# Point mutations in a minibinder against ferrous iron transport protein A

The target is ferrous iron transport protein A from Rhodobacterales.

Target sequence: MSQFRLTQSAGSTASDGHCPLAKAQVGTRYFIHSLGDNFENRLELMAAGLAPDQEIDVLSVCQRRHCVVACGPIRAAIGADLAHCVTLRACDVRGEASS

Starting binder sequence: SLEESAKKYEGLSAKELAREILKEYGLPEKYEEIAAEAAETMLKLRNSSILTVRAEKKNGELIPEVSPKKKGEEISIELIALVIASLIIEFEKQ

Folding the sequences together gives this model.
Amino acid sequence: MSQFRLTQSAGSTASDGHCPLAKAQVGTRYFIHSLGDNFENRLELMAAGLAPDQEIDVLSVCQRRHCVVACGPIRAAIGADLAHCVTLRACDVRGEASS
Amino acid sequence: SLEESAKKYEGLSAKELAREILKEYGLPEKYEEIAAEAAETMLKLRNSSILTVRAEKKNGELIPEVSPKKKGEEISIELIALVIASLIIEFEKQ
């Protein structure tokens, strides 16, 4: 019998509508919410053509290895450390939220 | 599977890798040279924290773009293949 109780919301990232790229669902469209707080990482991601509010498709995710995203004409393999810092928001997952 | 693809790609030159990618993803042979060029560049830069390739319709060529270099984990060859294949697929859609 498990006595472990997780009092934190299991969907805390989902309740905000944001999730890290490393935990995104493959095959789902997202908007980039944030490139993270590290200035140098943001510059690298922007130089690669990634910016907040851009629509992306997630092609592959891995918590320990590179994630792959599609952003318009760009395909990017993004290292795990950066993928944990990049956050996404769903494009239309919350259509039912106003009820 | 990506694991089976990794074994298939092991030890291949960029040109051999390009041919295997096109074969595995069912893509036209006419993309062999472009895929090989992209593969060669991506293999040189496998230790990048970010590695990008653009599908651009200017002059009908893929343009590999390299993000600023920062040492990181080595990008697996099967992910390189996924990147290249997905770009060619998008390029085919036009």

All structures and all effects on binding described here are computational predictions, not measurements.

Design 1. In comparison to the starting binder, which is the initial reference, the binder carrying E73Y shows a large predicted loss of affinity. Binder Glu73 lies in a loop and only grazes target Arg64, Arg65 and His66. With tyrosine there, the complex can no longer be modelled reliably. A carboxylate near two arginines may provide attraction without close contact, which a neutral aromatic ring would not supply. Glu73 is retained.

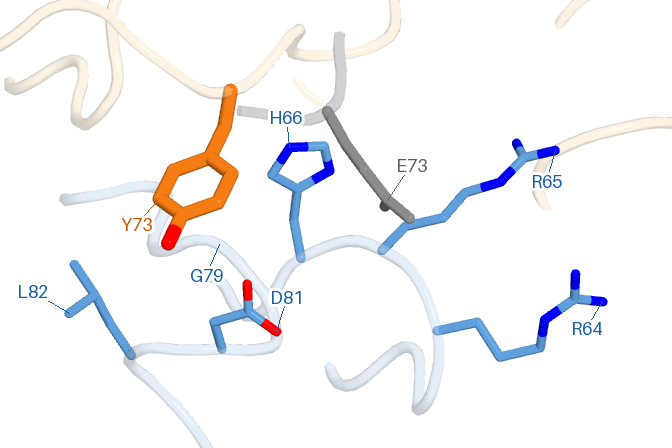
E73Y, with the old side chain in gray, the new one in orange, and target residues including Arg64, Arg65 and His66 in blue. Each close-up shows one of several predicted models, with close polar atoms joined by dashes; the description keeps to bonds found in a majority of the models.

Design 2. In this binder, I75T sharply reduces predicted binding. Binder Ile75, a loop residue, rests against target His66 and Ala77, whereas the threonine variant has no well-defined placement on the target. Threonine keeps the β-branch but is smaller and carries a hydroxyl, so it probably covers this patch less well. The reference is unchanged.

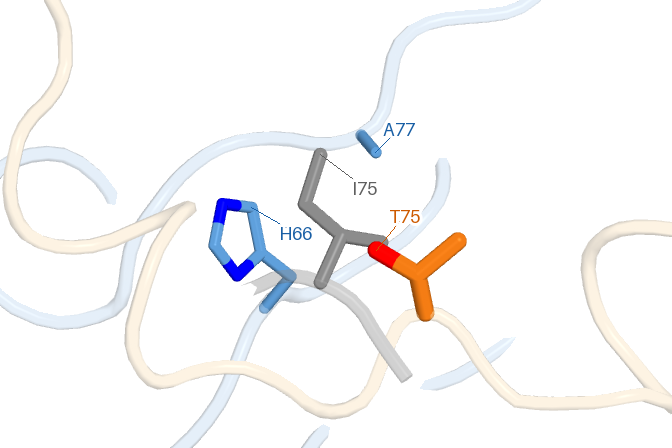
I75T beside target His66 and Ala77, with the variant superimposed on the pose of the earlier design.

Design 3. Introduced into this binder, K69Q is a large improvement for predicted binding. In a binder loop, Lys69 makes marginal contact with Glu44 of a target helix. Gln69 also reaches Ala47 and Ala48 of that helix, although all three contacts are light. A neutral amide may suit the surface around these alanines better than a charged amine, but such slight contacts do not account for the size of the gain. This design becomes the reference.

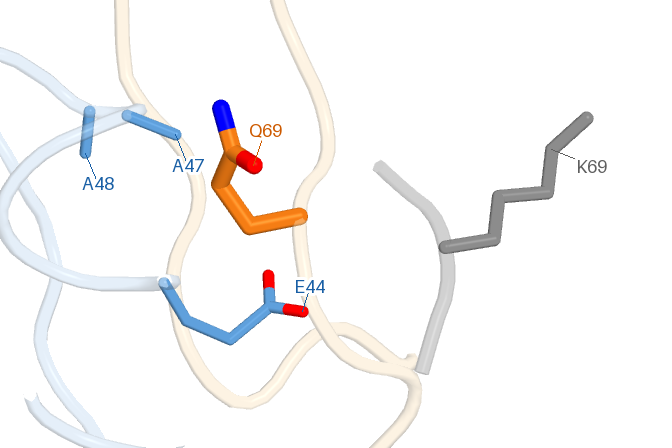
K69Q near target Glu44, Ala47 and Ala48, with the previous binder superimposed on the new pose.

Design 4. As for S86K, the binder is predicted to end up binding far worse than the reference. Ser86, in the fourth helix of the binder, forms a hydrogen bond with target Arg75. The lysine variant yields no dependable model of the complex. A long, positively charged side chain would plausibly both crowd and repel the arginine. Ser86 is kept.

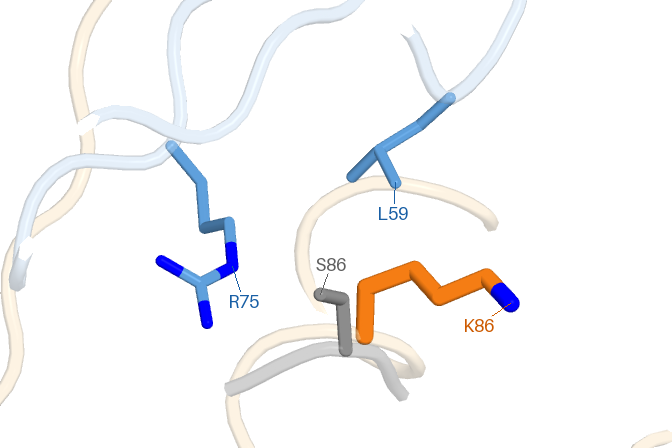
S86K with target Leu59 and Arg75.

Design 5. The model suggests that V53I leaves affinity for the target much higher than before. Val53, in the first strand of the binder, pairs with target Arg75 through a main-chain hydrogen bond. Isoleucine preserves this bond and, being one carbon larger, also packs against the arginine. Elsewhere, binder Ser49 gains a hydrogen bond to target Glu44, binder Ile50 meets target Ala48, and binder Gln69 settles against target Glu44. The larger side chain appears to improve the fit while keeping the β-branching that suits a strand. K69Q+V53I becomes the reference.

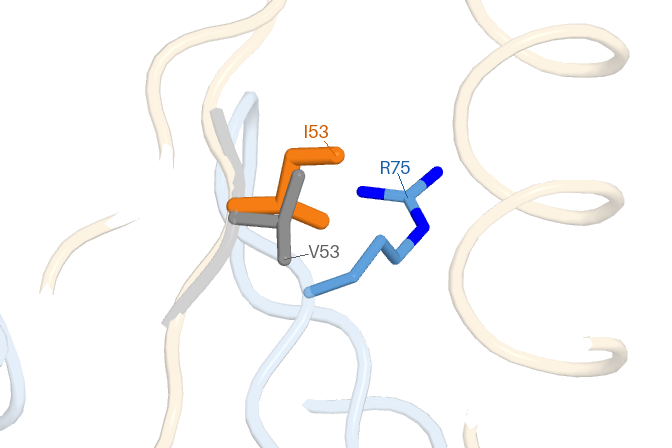
V53I with target Arg75.

Design 6. Computationally, the binder carrying R54E compares very unfavorably with the reference. Arg54 of the binder strand lies against target Ile74, and glutamate contacts both Ile74 and the neighboring Pro73. The contacts therefore do not explain the loss. Charge reversal, or the loss of some other property of arginine, may be responsible. The mutation is discarded.

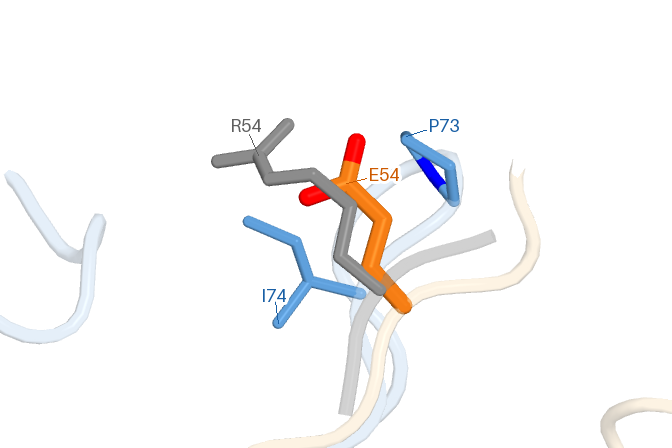
R54E with target Pro73 and Ile74.

Design 7. Relative to the reference, the binder carrying L87V shows a loss of predicted affinity. Leu87, in the fourth binder helix, packs against target Arg75, while valine only brushes that residue and target Pro73. Binder Ser49 also loses its hydrogen bond to target Glu44, binder Ile50 its contact with target Ala48, and binder Lys70 a salt bridge to target Glu40. Valine is hydrophobic but seems too short to support the arginine side chain. Leu87 stays.

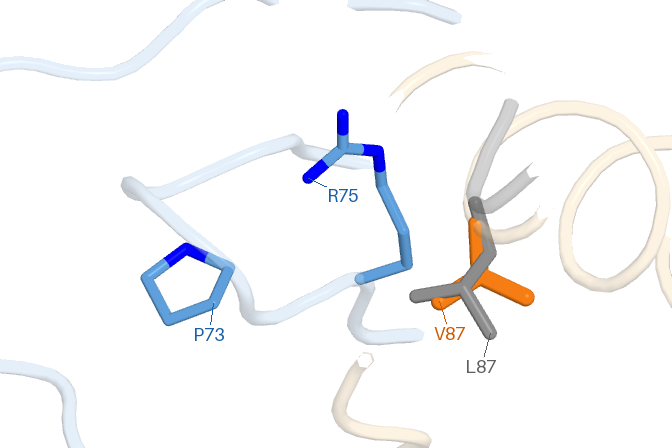
L87V with target Pro73 and Arg75.

Design 8. In this binder, I53A reduces modelled binding. Alanine keeps the main-chain hydrogen bond to target Arg75 but gives up the packing that isoleucine provides. The main-chain bond from binder Ala55 to target Pro73 disappears, as do the links from binder Ser49 and Ile50 to target Glu44 and Ala48, respectively. Together with design 5, this suggests that side-chain bulk at position 53 helps hold the paired strands together. Ile53 is retained.

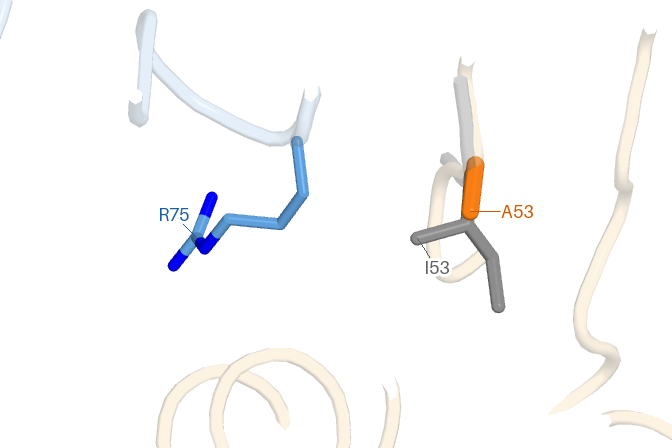
I53A with target Arg75.

Design 9. Introduced into the reference, E74Q is a predicted setback for binding. At this binder loop position, glutamate and glutamine alike make only glancing contact with target His66. The variant lacks the hydrogen bond from binder Ser49 to target Glu44 and the packing of binder Ile50 against target Ala48. The mutation removes a negative charge with little change in shape, but its local contacts offer no explanation for the result. The reference stands.

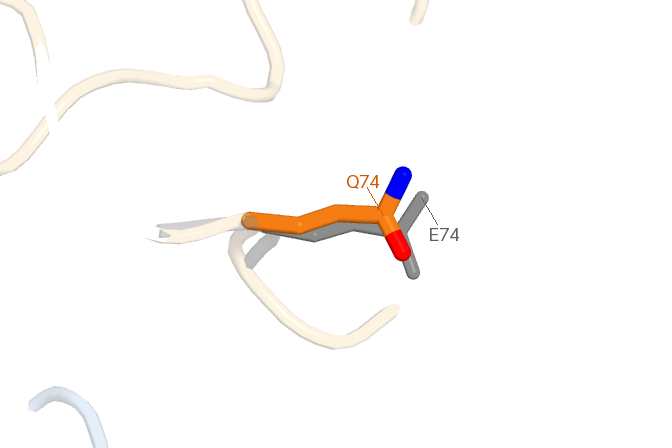
E74Q, with no target residue near enough to be drawn.

Design 10. With E73V, the binder ends up binding far worse in the prediction. Both Glu73 and its replacement sit at the fringe of the interface, just reaching target His66. The links from binder Ser49 and Ile50 to target Glu44 and Ala48 are again lost, along with a backbone hydrogen bond between binder Lys70 and target Glu44. Tyrosine and valine differ greatly in shape, yet both remove the charge, which suggests that the carboxylate matters, either for attraction to nearby target arginines or for the conformation of the loop. Glu73 is kept.

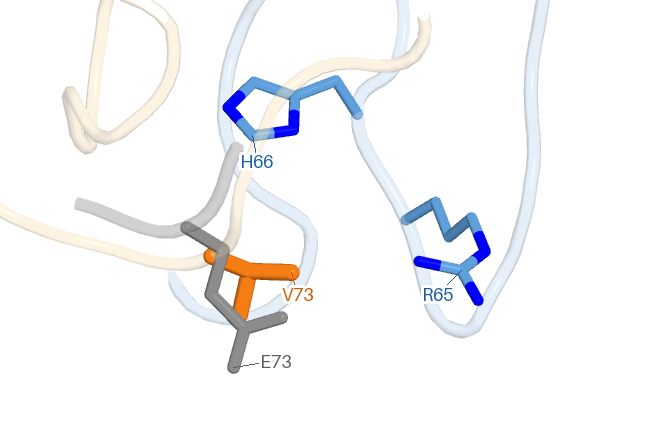
E73V with target Arg65 and His66.

Design 11. The model suggests that S86D leaves affinity much lower than before. In the reference, binder Ser86 both hydrogen-bonds to and nestles against target Arg75. Aspartate forms a salt bridge with that arginine and contacts target Leu59, and binder Lys70 gains a hydrogen bond to target Asn41. However, binder Ile53 no longer packs against target Arg75, and binder Ser49 and Ile50 lose their respective links to target Glu44 and Ala48. A new salt bridge thus need not compensate for disturbed packing. Since lysine also fares poorly, the position seems to prefer a small, neutral side chain, and serine remains.

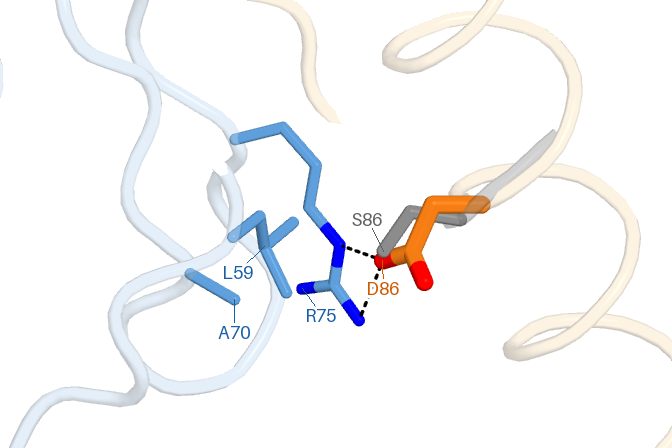
S86D with target Leu59, Ala70 and Arg75.

Design 12. Computationally, the binder carrying R54L binds much less favorably than the reference. Binder Arg54 leans on target Ile74, a partner that might seem well suited to leucine, yet the variant cannot be placed on the target with confidence. Neither an acidic nor a hydrophobic replacement substitutes for arginine, so its charge or length may matter in a way that this contact does not reveal. Arg54 is retained.

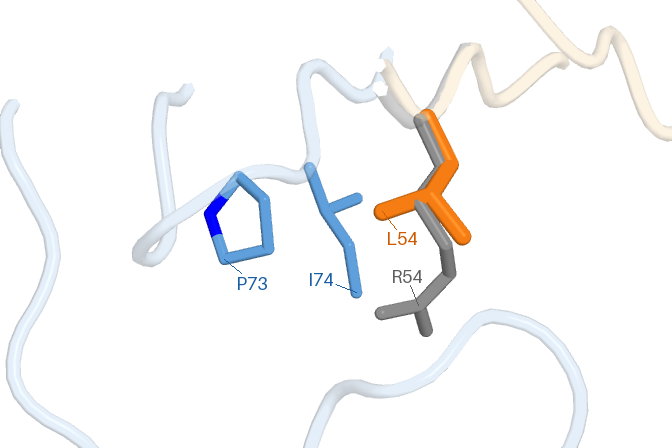
R54L with target Pro73 and Ile74.

Design 13. In comparison to the reference, the binder carrying V83Y shows a large drop in computed affinity. Val83, in the fourth binder helix, sits against Val68 of a target strand, which binder Leu79 and Leu82 also contact. No reliable binding mode emerges with tyrosine. The phenol ring is probably too large for this compact hydrophobic cluster. The mutation is not carried forward.

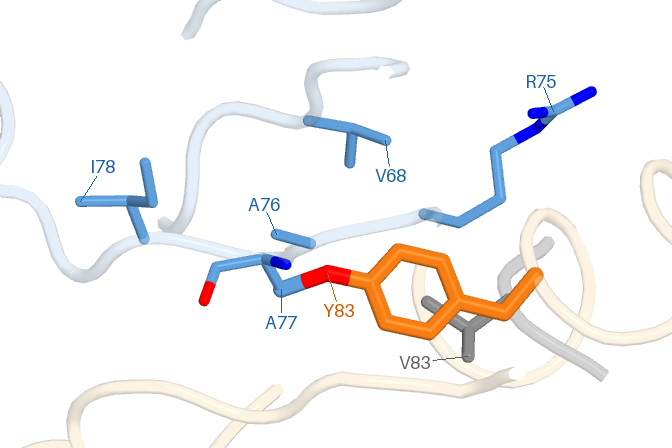
V83Y with target Val68, Arg75, Ala76, Ala77 and Ile78.

Design 14. In this binder, L87N greatly reduces predicted binding. The packing of binder Leu87 against target Arg75 gives way to faint contacts with target Pro73 and Arg75. Binder Gln69 no longer packs against target Glu44, and binder Lys70 loses both its backbone hydrogen bond to that residue and its salt bridge to target Glu40. Asparagine resembles leucine in shape but is polar, and it costs more than valine does, suggesting that hydrophobicity matters here as well as reach. Leu87 is kept.

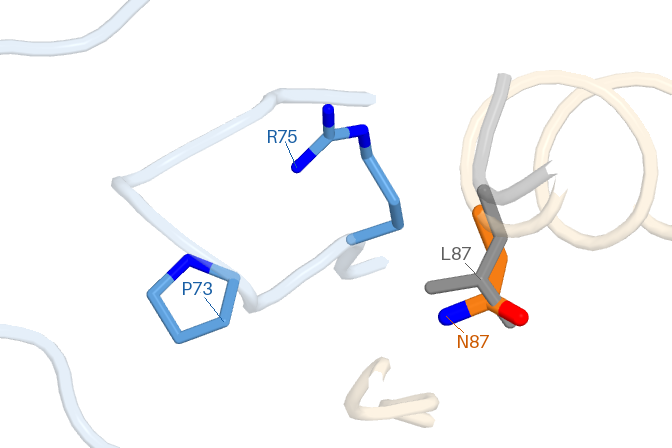
L87N with target Pro73 and Arg75.

Design 15. Introduced into this binder, E74S is an essentially neutral change for predicted binding. Serine, like glutamate, only skims target His66, and the rest of the interface appears undisturbed. A negative charge at binder position 74 therefore seems dispensable, and charge removal alone cannot explain design 9. With no clear gain, the reference keeps Glu74.

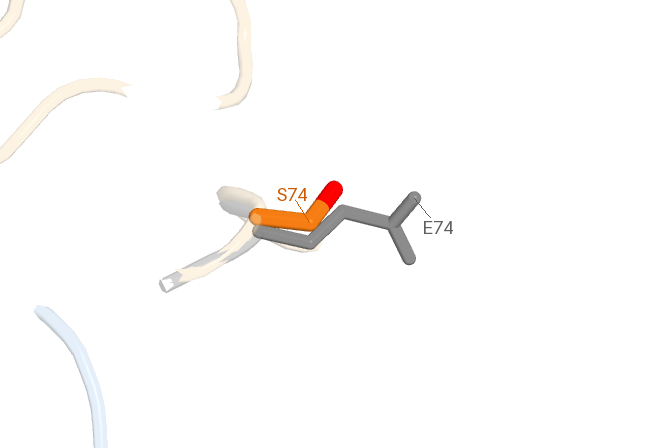
E74S, with no target residue close enough to appear.

Design 16. As for I75E, the binder is expected to end up binding far worse. Whereas binder Ile75 covers target His66 and Ala77, the glutamate variant gives no trustworthy arrangement of the two chains. Shielding a carboxylate from water at this patch is likely to be costly. The result agrees with design 2 in pointing to a need for a nonpolar side chain, and Ile75 stays.

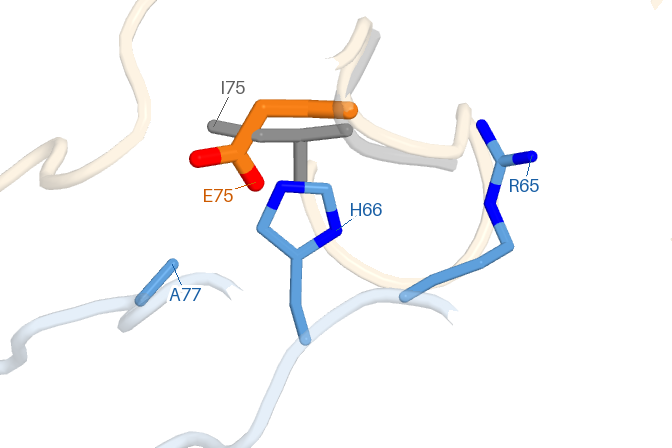
I75E with target Arg65, His66 and Ala77.

Design 17. The model suggests that I50Y leaves affinity for the target far lower than before. Ile50, in the first binder strand, fits among the target's helical residues Glu44, Leu45, Ala48 and Leu82. With tyrosine, the position of the binder on the target becomes uncertain. This largely hydrophobic pocket probably cannot accommodate a long, rigid ring tipped with a hydroxyl. The reference is unchanged.

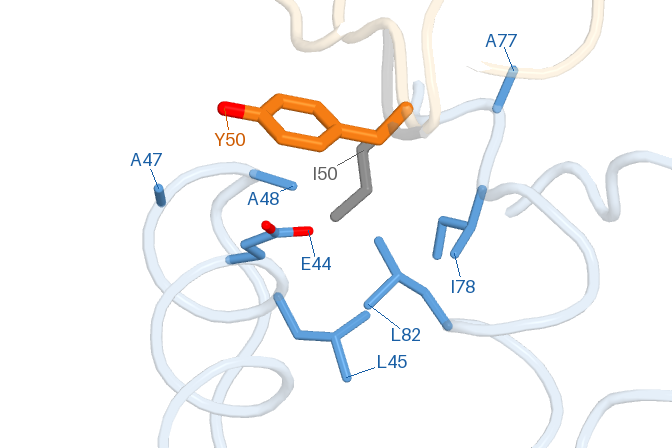
I50Y with target residues including Glu44, Leu45, Ala48 and Leu82.

The best design overall is design 5, which carries K69Q+V53I and is predicted to bind far better than the starting binder, with a confidently modelled interface.

Final binder sequence: SLEESAKKYEGLSAKELAREILKEYGLPEKYEEIAAEAAETMLKLRNSSILTIRAEKKNGELIPEVSPQKKGEEISIELIALVIASLIIEFEKQ

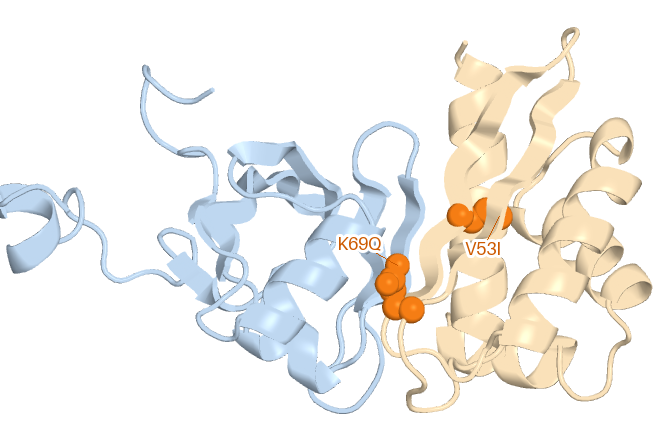
The final complex, with the target in pale blue, the binder in pale orange, and the side chains changed by K69Q+V53I as orange spheres.

Against this target, the predictions favor a binder that pairs a strand with the target's own, through main-chain hydrogen bonds from binder Ser49, Leu51, Ile53 and Ala55 to target Gly79, Ala77, Arg75 and Pro73, respectively. Aliphatic side chains of matching size support this pairing. Isoleucine is favored at binder position 50, in the pocket by target Leu45, at position 53, against target Arg75, and at position 75, over target His66 and Ala77. From the fourth binder helix, Leu79, Leu82 and a compact Val83 cover target Val68, while a small, neutral Ser86 and a hydrophobic Leu87 flank target Arg75. Binder Glu78 and Glu90 add salt bridges to target Arg65 and Arg75, although no mutation tests them.

At the periphery of the binder, the predictions favor glutamine over lysine at position 69 and the retention of Arg54 and Glu73, while position 74 tolerates serine but not glutamine. They disfavor tyrosine at positions 50 and 83, shorter or polar side chains at 75 and 87, a smaller side chain at 53, and either charge at 86, even when it creates a salt bridge.